Side-chain variants of a nanobody directed at a BrnT family toxin

The site on this bacterial BrnT family toxin posed a mixed chemical problem: nonpolar side chains and exposed backbone lay among acidic and basic residues, and burying a polar group is costly unless it finds a partner. All structures and binding outcomes described here came from computation, and none was measured.

Target sequence: MIENGYIDFEWDECKAAINAEKHGVSFEAAADAFSDPYARVVPNGKHSDYEERFFLIGMDLESRVLTVCHCERRGGSTIRIISARKSTRTEEREYWRYRNE

Starting nanobody: AVQLQASGGGFVQPGGSLRLSCAASGYTSILMPLGWFRQAPGKEREFVSAINGFGGITYYADSVKGRFTISRDNSKNTVYLQMNSLRAEDTATYYCAASQRMLPRPKYFVYWGQGTQVTVSS

Predicted complex (target, then binder):
């Protein structure tokens, strides 16, 4: 936070509402997962030709392991959240395996 | 592919200062920790410093604490290493590296740039 902690979040409010209805995960909770020091960021190889997308697998403030699809805007100073869901059993197992190393 | 371009090395007298820069590009996330390692002739590569992308947490090897400062400009996805009070033992090739894991332990740095030479000598 202190030296380079000025990463802003943005999202489409309509998409956030659909996501919360469908998956039970608010984009506010998804944003909190980005503060998890045990999170992992991996490329999403299935993206549009115009922007690179990533998955973050990390824990929110309610102790749920989430998988958050996002991209980076404004040279990386802004994270755009595209979708968020609870991680699958497999993804959660991998998260805990890494965290307990 | 991840590309890391380090620059700013050179010759400096003991007690002097240098600032290294490393621009990260390609399939990199601003969330990936960035770090600096160095290798002197005849020695193994050693960790120098790292900074996470979110939260601004910094890490230093004991040998450089108080003399080196790592910082990051997220708008340029660039990491800097300000090296003050340089000593002869700081002479090395300095490498910029990136990690896929948010906790920047040295073994998790898997993307590497070409090095930049730092020589500290009278």
């Amino acid at each position: 936070m202190i030296e380079n902690g000025y990463i802003d979040f943005e999202w489409d409010e309509c998409k956030a509402a659909i996501n919360a209805e469908k998956h039970g995960v608010s984009f506010e909770a998804a944003a909190d997962a980005f503060s998890d020091p045990y999170a992992r960021v991996v490329p999403n190889g299935k993206h549009s030709d115009y922007e690179e997308r990533f998955f973050l697998i990390g824990m929110d403030l309610e102790s749920r392991v989430l998988t958050v699809c996002h991209c980076e805007r404004r040279g990386g100073s802004t994270i755009r959240i595209i979708s968020a869901r609870k991680s699958t059993r497999t993804e959660e197992r991998e998260y805990w395996r890494y965290r307990n190393e | 592919a991840v590309q890391l371009q380090a620059s700013g090395g050179g010759f400096v007298q003991p007690g002097g200062s240098l600032r290294l820069s490393c621009a990260a590009s390609g399939y990199t996330s601003i969330l990936m920790p960035l770090g600096w390692f160095r290798q002197a002739p005849g020695k193994e590569r050693e960790f120098v410093s790292a900074i996470n992308g979110f939260g601004g947490i910094t890490y230093y090897a004991d040998s450089v604490k108080g003399r080196f400062t790592i910082s990051r400009d997220n708008s340029k996805n660039t990491v800097y290493l300000q090296m003050n009070s340089l000593r002869a033992e700081d002479t090395a090739t300095y490498y910029c590296a990136a990690s896929q894991r948010m906790l920047p332990r040295p073994k998790y740095f898997v993307y590497w740039g070409q090095g930049t030479q730092v020589t500290v000598s009278s």

Residues were numbered sequentially along each chain, rather than by an antibody scheme. Each variant was built on, and compared with, the best design so far, termed the baseline.

With S29I and M102V together, predicted affinity decreased. In the binder, Ser29 of CDR1 had rested on target Phe54 and hydrogen-bonded to target Glu72, while Met102 of CDR3 had lain against target Pro37 and Ala39, pairing backbones with the latter. The variant could not be placed reliably. Losing the hydroxyl or shortening the methionine might have been responsible.

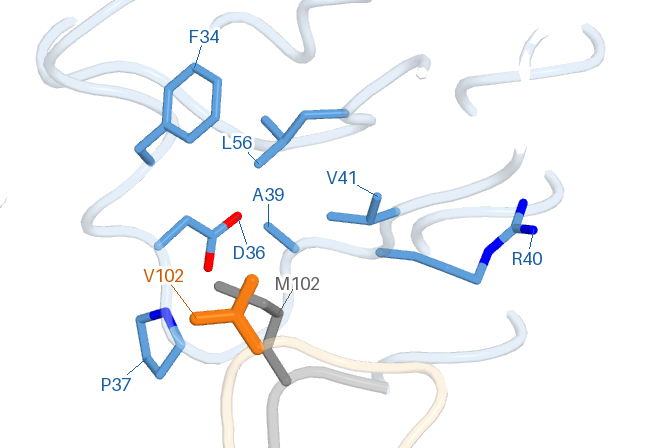
M102V near target Pro37, Ala39 and Val41, with the old side chain gray, the new one orange and target residues blue. Only one of the repeated predictions is pictured each time, with dashes for its possible hydrogen bonds; the text goes by what most predictions agree on, which may be fewer bonds.

With L31A and Y108F, modelled binding weakened. Binder Leu31 had sat among target Phe34, Val41 and Ile79, and binder Tyr108 had contacted target Tyr98 and hydrogen-bonded to target Glu101. No dependable complex emerged. Alanine would cover less of the nonpolar patch and phenylalanine lacks the bonding hydroxyl, so either could have contributed.

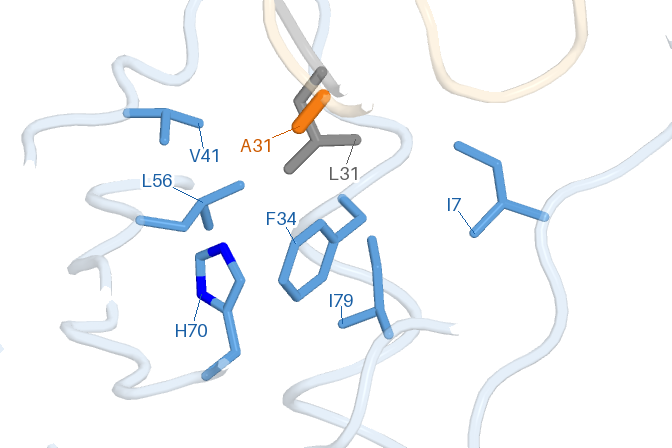
L31A among target Phe34, Val41, His70 and Ile79.

The affinity of the L31Q, G56R variant was estimated to be lower than the baseline's. Its binding geometry was uncertain. Glutamine would bring a polar amide into the leucine's hydrophobic surroundings, a plausible penalty, but arginine also added bulk and charge in CDR2, where Gly56 had only grazed target Met1 and Ile2.

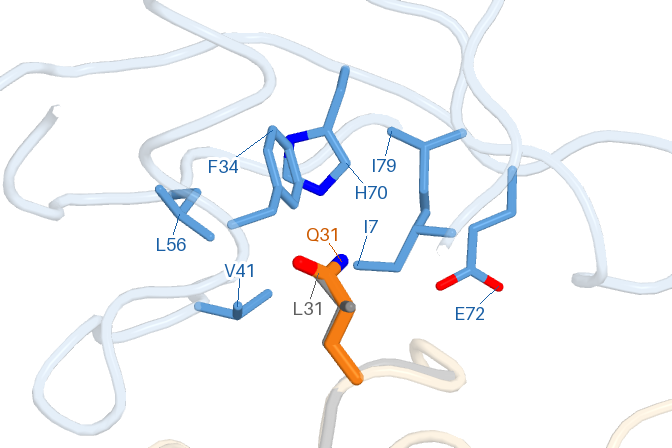
L31Q beside target Phe34, Val41, His70 and Ile79.

Under I30V, the predicted interface became neither stronger nor weaker, and isoleucine was retained. Both residues made a backbone hydrogen bond to target Glu72 and lay against target Glu72 and Gly76, suggesting that the extra carbon of isoleucine contributed little.

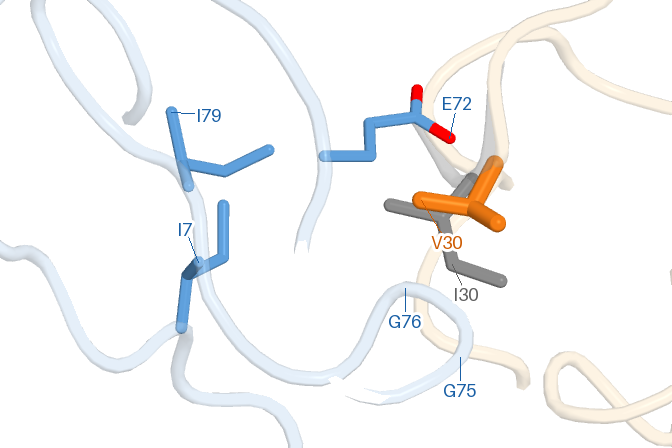
I30V with target Ile7, Glu72 and Gly76.

For this binder, M102Q was predicted to hinder binding. The variant had no reliable placement, leaving the fate of the contacts with target Pro37 and Ala39 unknown. Glutamine approaches methionine in length and offers the same backbone groups, so the result suggested a preference for a nonpolar side chain here.

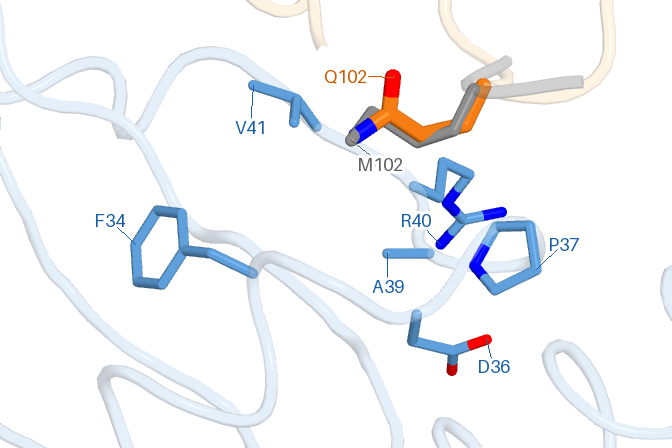
M102Q near target Pro37, Ala39 and Val41.

The G56E, L103N variant was expected to associate less readily than the baseline. Binder Leu103 had formed a backbone-to-backbone hydrogen bond with target Pro37, which asparagine could in principle preserve. Without a trustworthy pose the cause remained open: asparagine might have unsettled CDR3, or CDR2 might have needed the flexibility of Gly56.

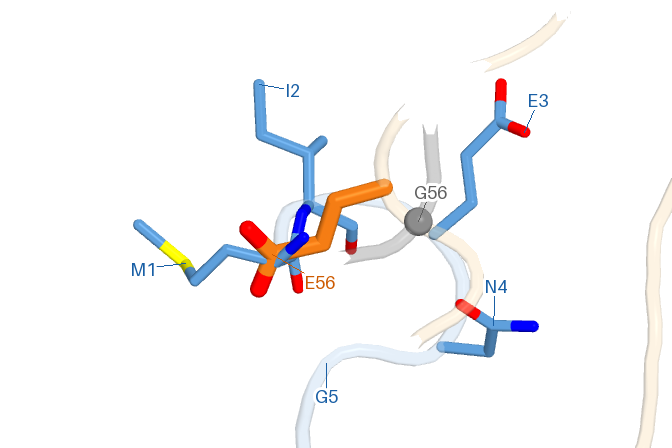
G56E, with the variant overlaid on the earlier design's pose, near target Met1, Ile2 and Glu3.

On introduction of G55N, predicted affinity increased, and this variant became the baseline. Binder Gly55 had brushed target Ile2 and Gly5, whereas Asn55 made no persistent contact. Elsewhere, binder Tyr27 gained a hydrogen bond to the backbone of target Arg53, binder Ile30 reached target Ile7, and binder Phe54 reached target Ile79. The benefit therefore appeared indirect, perhaps through altered loop conformation.

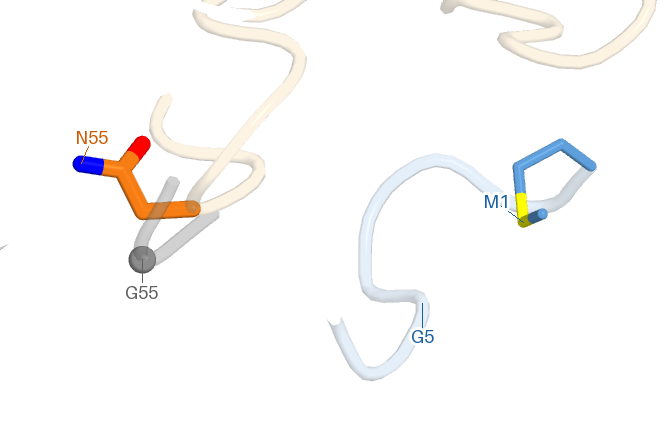
G55N near target Met1 and Gly5.

With R105W, computed binding held steady, and the mutation was not kept. Binder Arg105 had leaned on target Tyr98 and hydrogen-bonded to its backbone. Trp105 had no lasting contact, although framework Tyr80 of the binder newly touched target Met1. The arginine's contacts thus seemed dispensable, or their loss was offset.

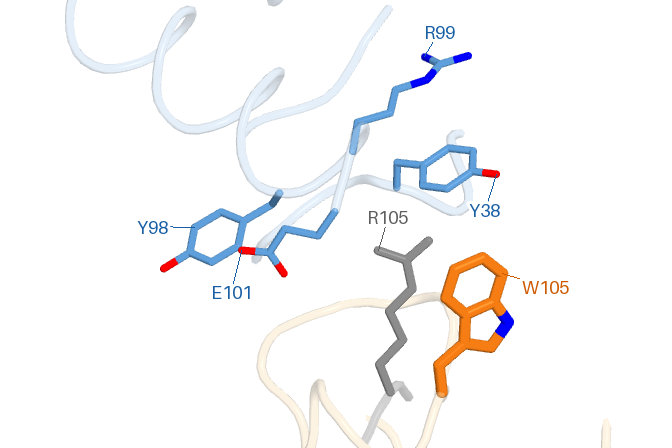
R105W beside target Tyr38, Tyr98, Arg99 and Glu101.

The affinity of the L31T, K107N variant was estimated to be far below the baseline's. Binder Leu31 had nestled against target Phe34, Val41 and His70, and binder Lys107 had formed a salt bridge with target Glu101. No convincing complex was obtained. Threonine is smaller and more polar than leucine, and asparagine is uncharged, so hydrophobic burial and charge pairing may have suffered together.

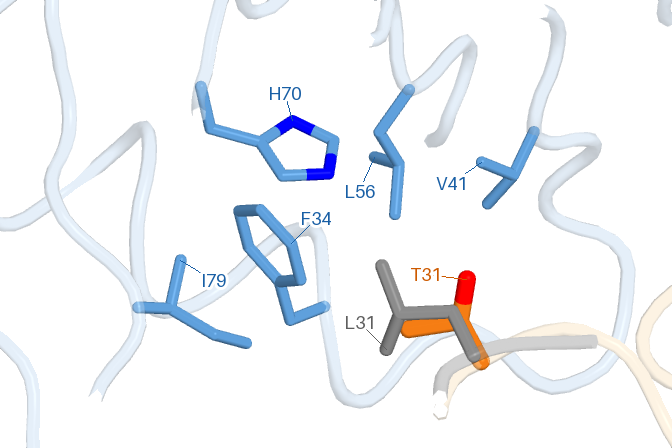
L31T among target Phe34, Val41, His70 and Ile79.

Under Y27F and T28I, the modelled interface became stronger, and both mutations were carried forward. Binder Tyr27 had contacted target Pro43, Glu52 and Phe54 and hydrogen-bonded to the backbones of target Asn44 and Arg53; Phe27 kept only the Pro43 and Glu52 contacts. Binder Ile28, like the threonine, merely skimmed target Glu52, Phe54 and Glu72, while binder Met32 gained contact with target Val41. A less polar loop may have been easier to bury, but the contacts did not clearly explain the gain.

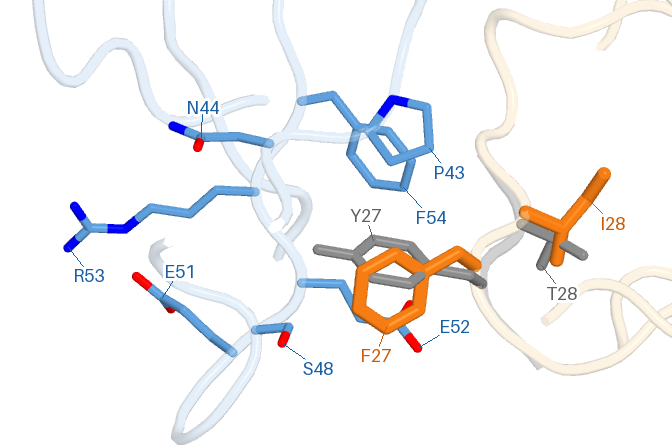
Y27F and T28I near target Pro43, Asn44, Glu52, Arg53 and Phe54.

In this background, S29F with R101H was predicted to hinder binding. Binder Phe29 spread across target Val41, Phe54, His70 and Glu72 but lacked the serine's hydrogen bond to Glu72. Binder His101 kept the arginine's contacts with target Arg40 and Tyr98 without its like-charge approach to target Arg40 and Arg97. Binder Leu31 and Met102 picked up target Ile79 and Pro37, respectively, and binder Met32 lost target Val41. The added packing may not have repaid the lost hydrogen bond, although neither mutation was tested alone.

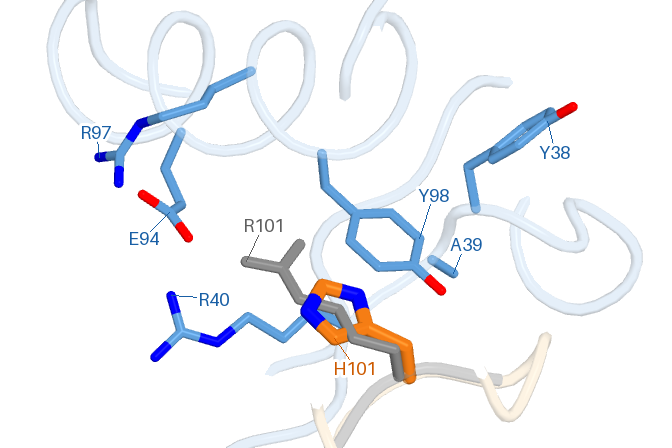
R101H with target Arg40, Arg97 and Tyr98.

The S29R, I51W variant was expected to associate far less readily than the baseline, and no credible bound arrangement was found. Both mutations added considerable bulk, one where binder Ser29 had fitted against target Phe54 and Glu72, the other where binder Ile51 had touched target Ile2. Crowding at either position was a possible cause.

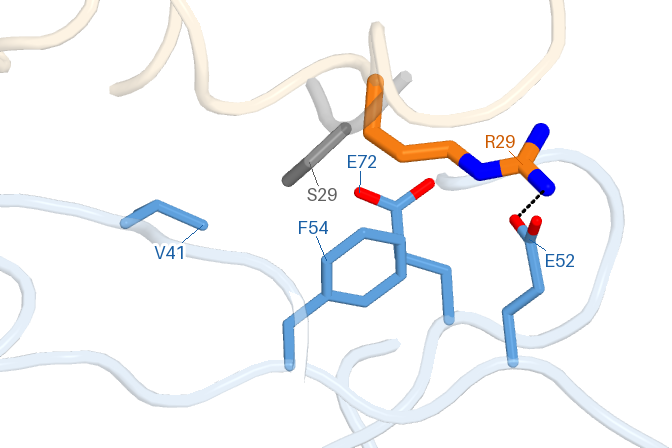
S29R near target Val41, Glu52, Phe54 and Glu72.

On introduction of I28Y and R105Y, predicted affinity fell sharply. Binder Tyr28 only grazed target Phe54, and binder Tyr105 lost the arginine's hold on target Tyr98. Binder Leu31 and Met102 gained target Ile79 and Pro37, but binder Ile30 left target Ile7, and hydrogen bonds from binder Leu103 and Tyr108 to target Tyr98 and Glu101, respectively, disappeared. Because R105W had been tolerated, losing the arginine seemed an insufficient explanation; either tyrosine might have disturbed the wider interface.

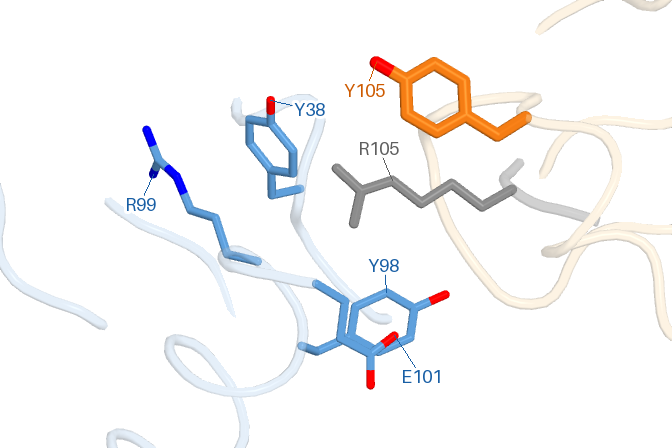
R105Y beside target Tyr38, Tyr98, Arg99 and Glu101.

With F54I, computed binding weakened. The binder's Phe54, in CDR2, had spanned target Ile7, Phe9, Phe34 and Ile79, whereas isoleucine reached only Ile7. Binder Ile30 and Tyr108 also lost packing against target Ile7 and Glu101, respectively, though binder Met102 gained target Pro37. Hydrophobicity alone appeared insufficient without the reach of the ring.

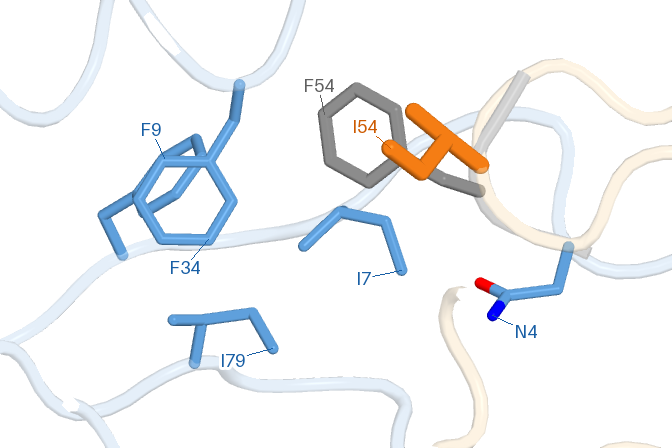
F54I among target Ile7, Phe9, Phe34 and Ile79.

The affinity of the I30R, R101W variant was estimated to be far higher than the baseline's, and both mutations were adopted. Binder Arg30 gave up the isoleucine's contacts with target Ile7 and Gly76 but kept the backbone bond to target Glu72, adding a salt bridge to that residue and a hydrogen bond to the backbone of target Gly75. Binder Trp101 still lay against target Arg40 and Tyr98, now without a positive charge beside target Arg40 and Arg97. Binder Gln100 gained a hydrogen bond to target Arg40, while binder Phe54 lost target Ile79. Both mutations plausibly improved charge matching, but their shares could not be separated.

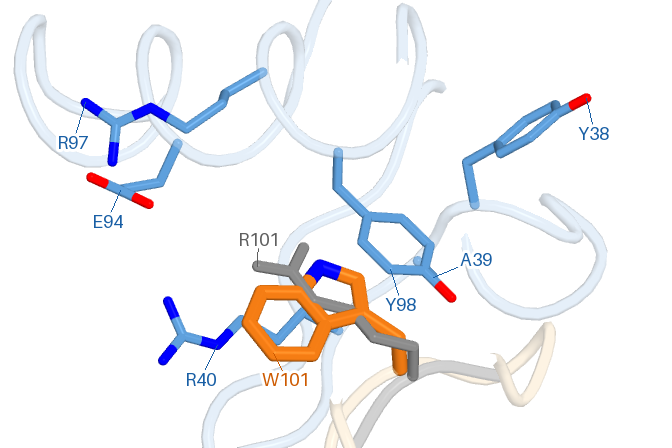
R101W with target Arg40, Arg97 and Tyr98.

Under G26P and N55D, the predicted strength of the interface was about the same, and neither was retained. Binder Pro26, like the glycine, only brushed target Glu52 and Phe54, and binder Asp55 made slight contact with target Ile2. Binder Phe27 and Phe54 lost packing against target Glu52 and Phe34, respectively. The peripheral location of both mutations may explain the tolerance.

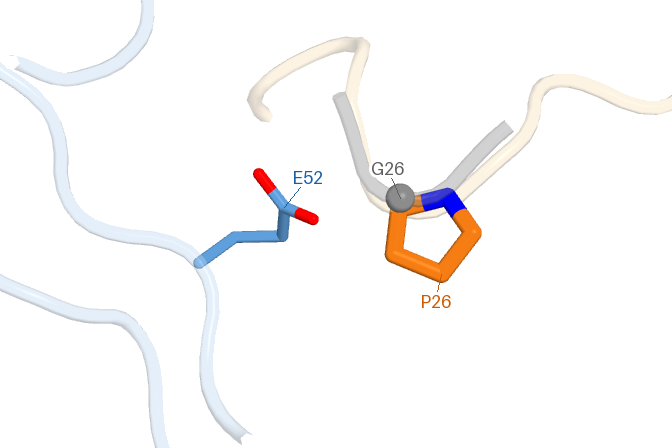
G26P near target Glu52.

The best design overall carried Y27F, T28I, I30R, G55N and R101W, and was predicted to bind far better than the start, with a confidently modelled interface.

Final sequence: AVQLQASGGGFVQPGGSLRLSCAASGFISRLMPLGWFRQAPGKEREFVSAINGFNGITYYADSVKGRFTISRDNSKNTVYLQMNSLRAEDTATYYCAASQWMLPRPKYFVYWGQGTQVTVSS

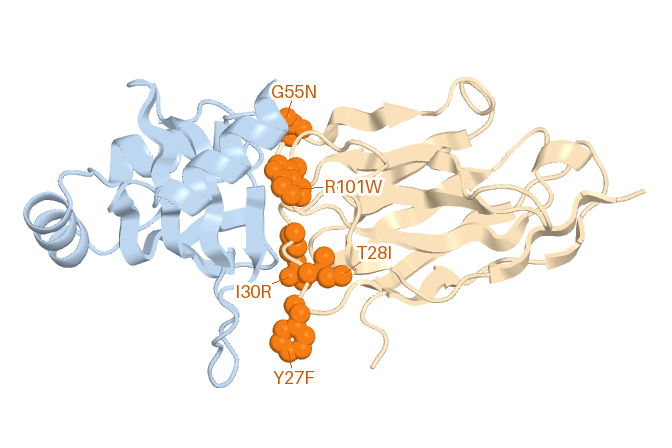
The whole final complex, with the target pale blue, the binder pale orange and side chains that differ from the start as orange spheres.

Taken together, the predictions favored nonpolar anchors on the binder: leucine at 31 against target Phe34, Val41, His70 and Ile79, phenylalanine at 54 against target Ile7 and Phe34, and methionine at 102, within a CDR3 stretch whose backbone paired with target Pro37, Ala39 and Val41. Around these they favored matched polarity, with binder Ser29 and Arg30 addressing target Glu72, uncharged binder Trp101 against target Arg40 and Tyr98, and binder Lys107 and Tyr108 addressing target Glu101. Binder Asn55 and the Phe27, Ile28 pair were also preferred, for less evident reasons. The predictions disfavored glutamine at binder position 102 and isoleucine at 54. On the weaker evidence of paired mutations, they also argued against small or polar residues at 31, bulk at 29, charged replacements for Gly56, and tyrosines at 28 and 105 together.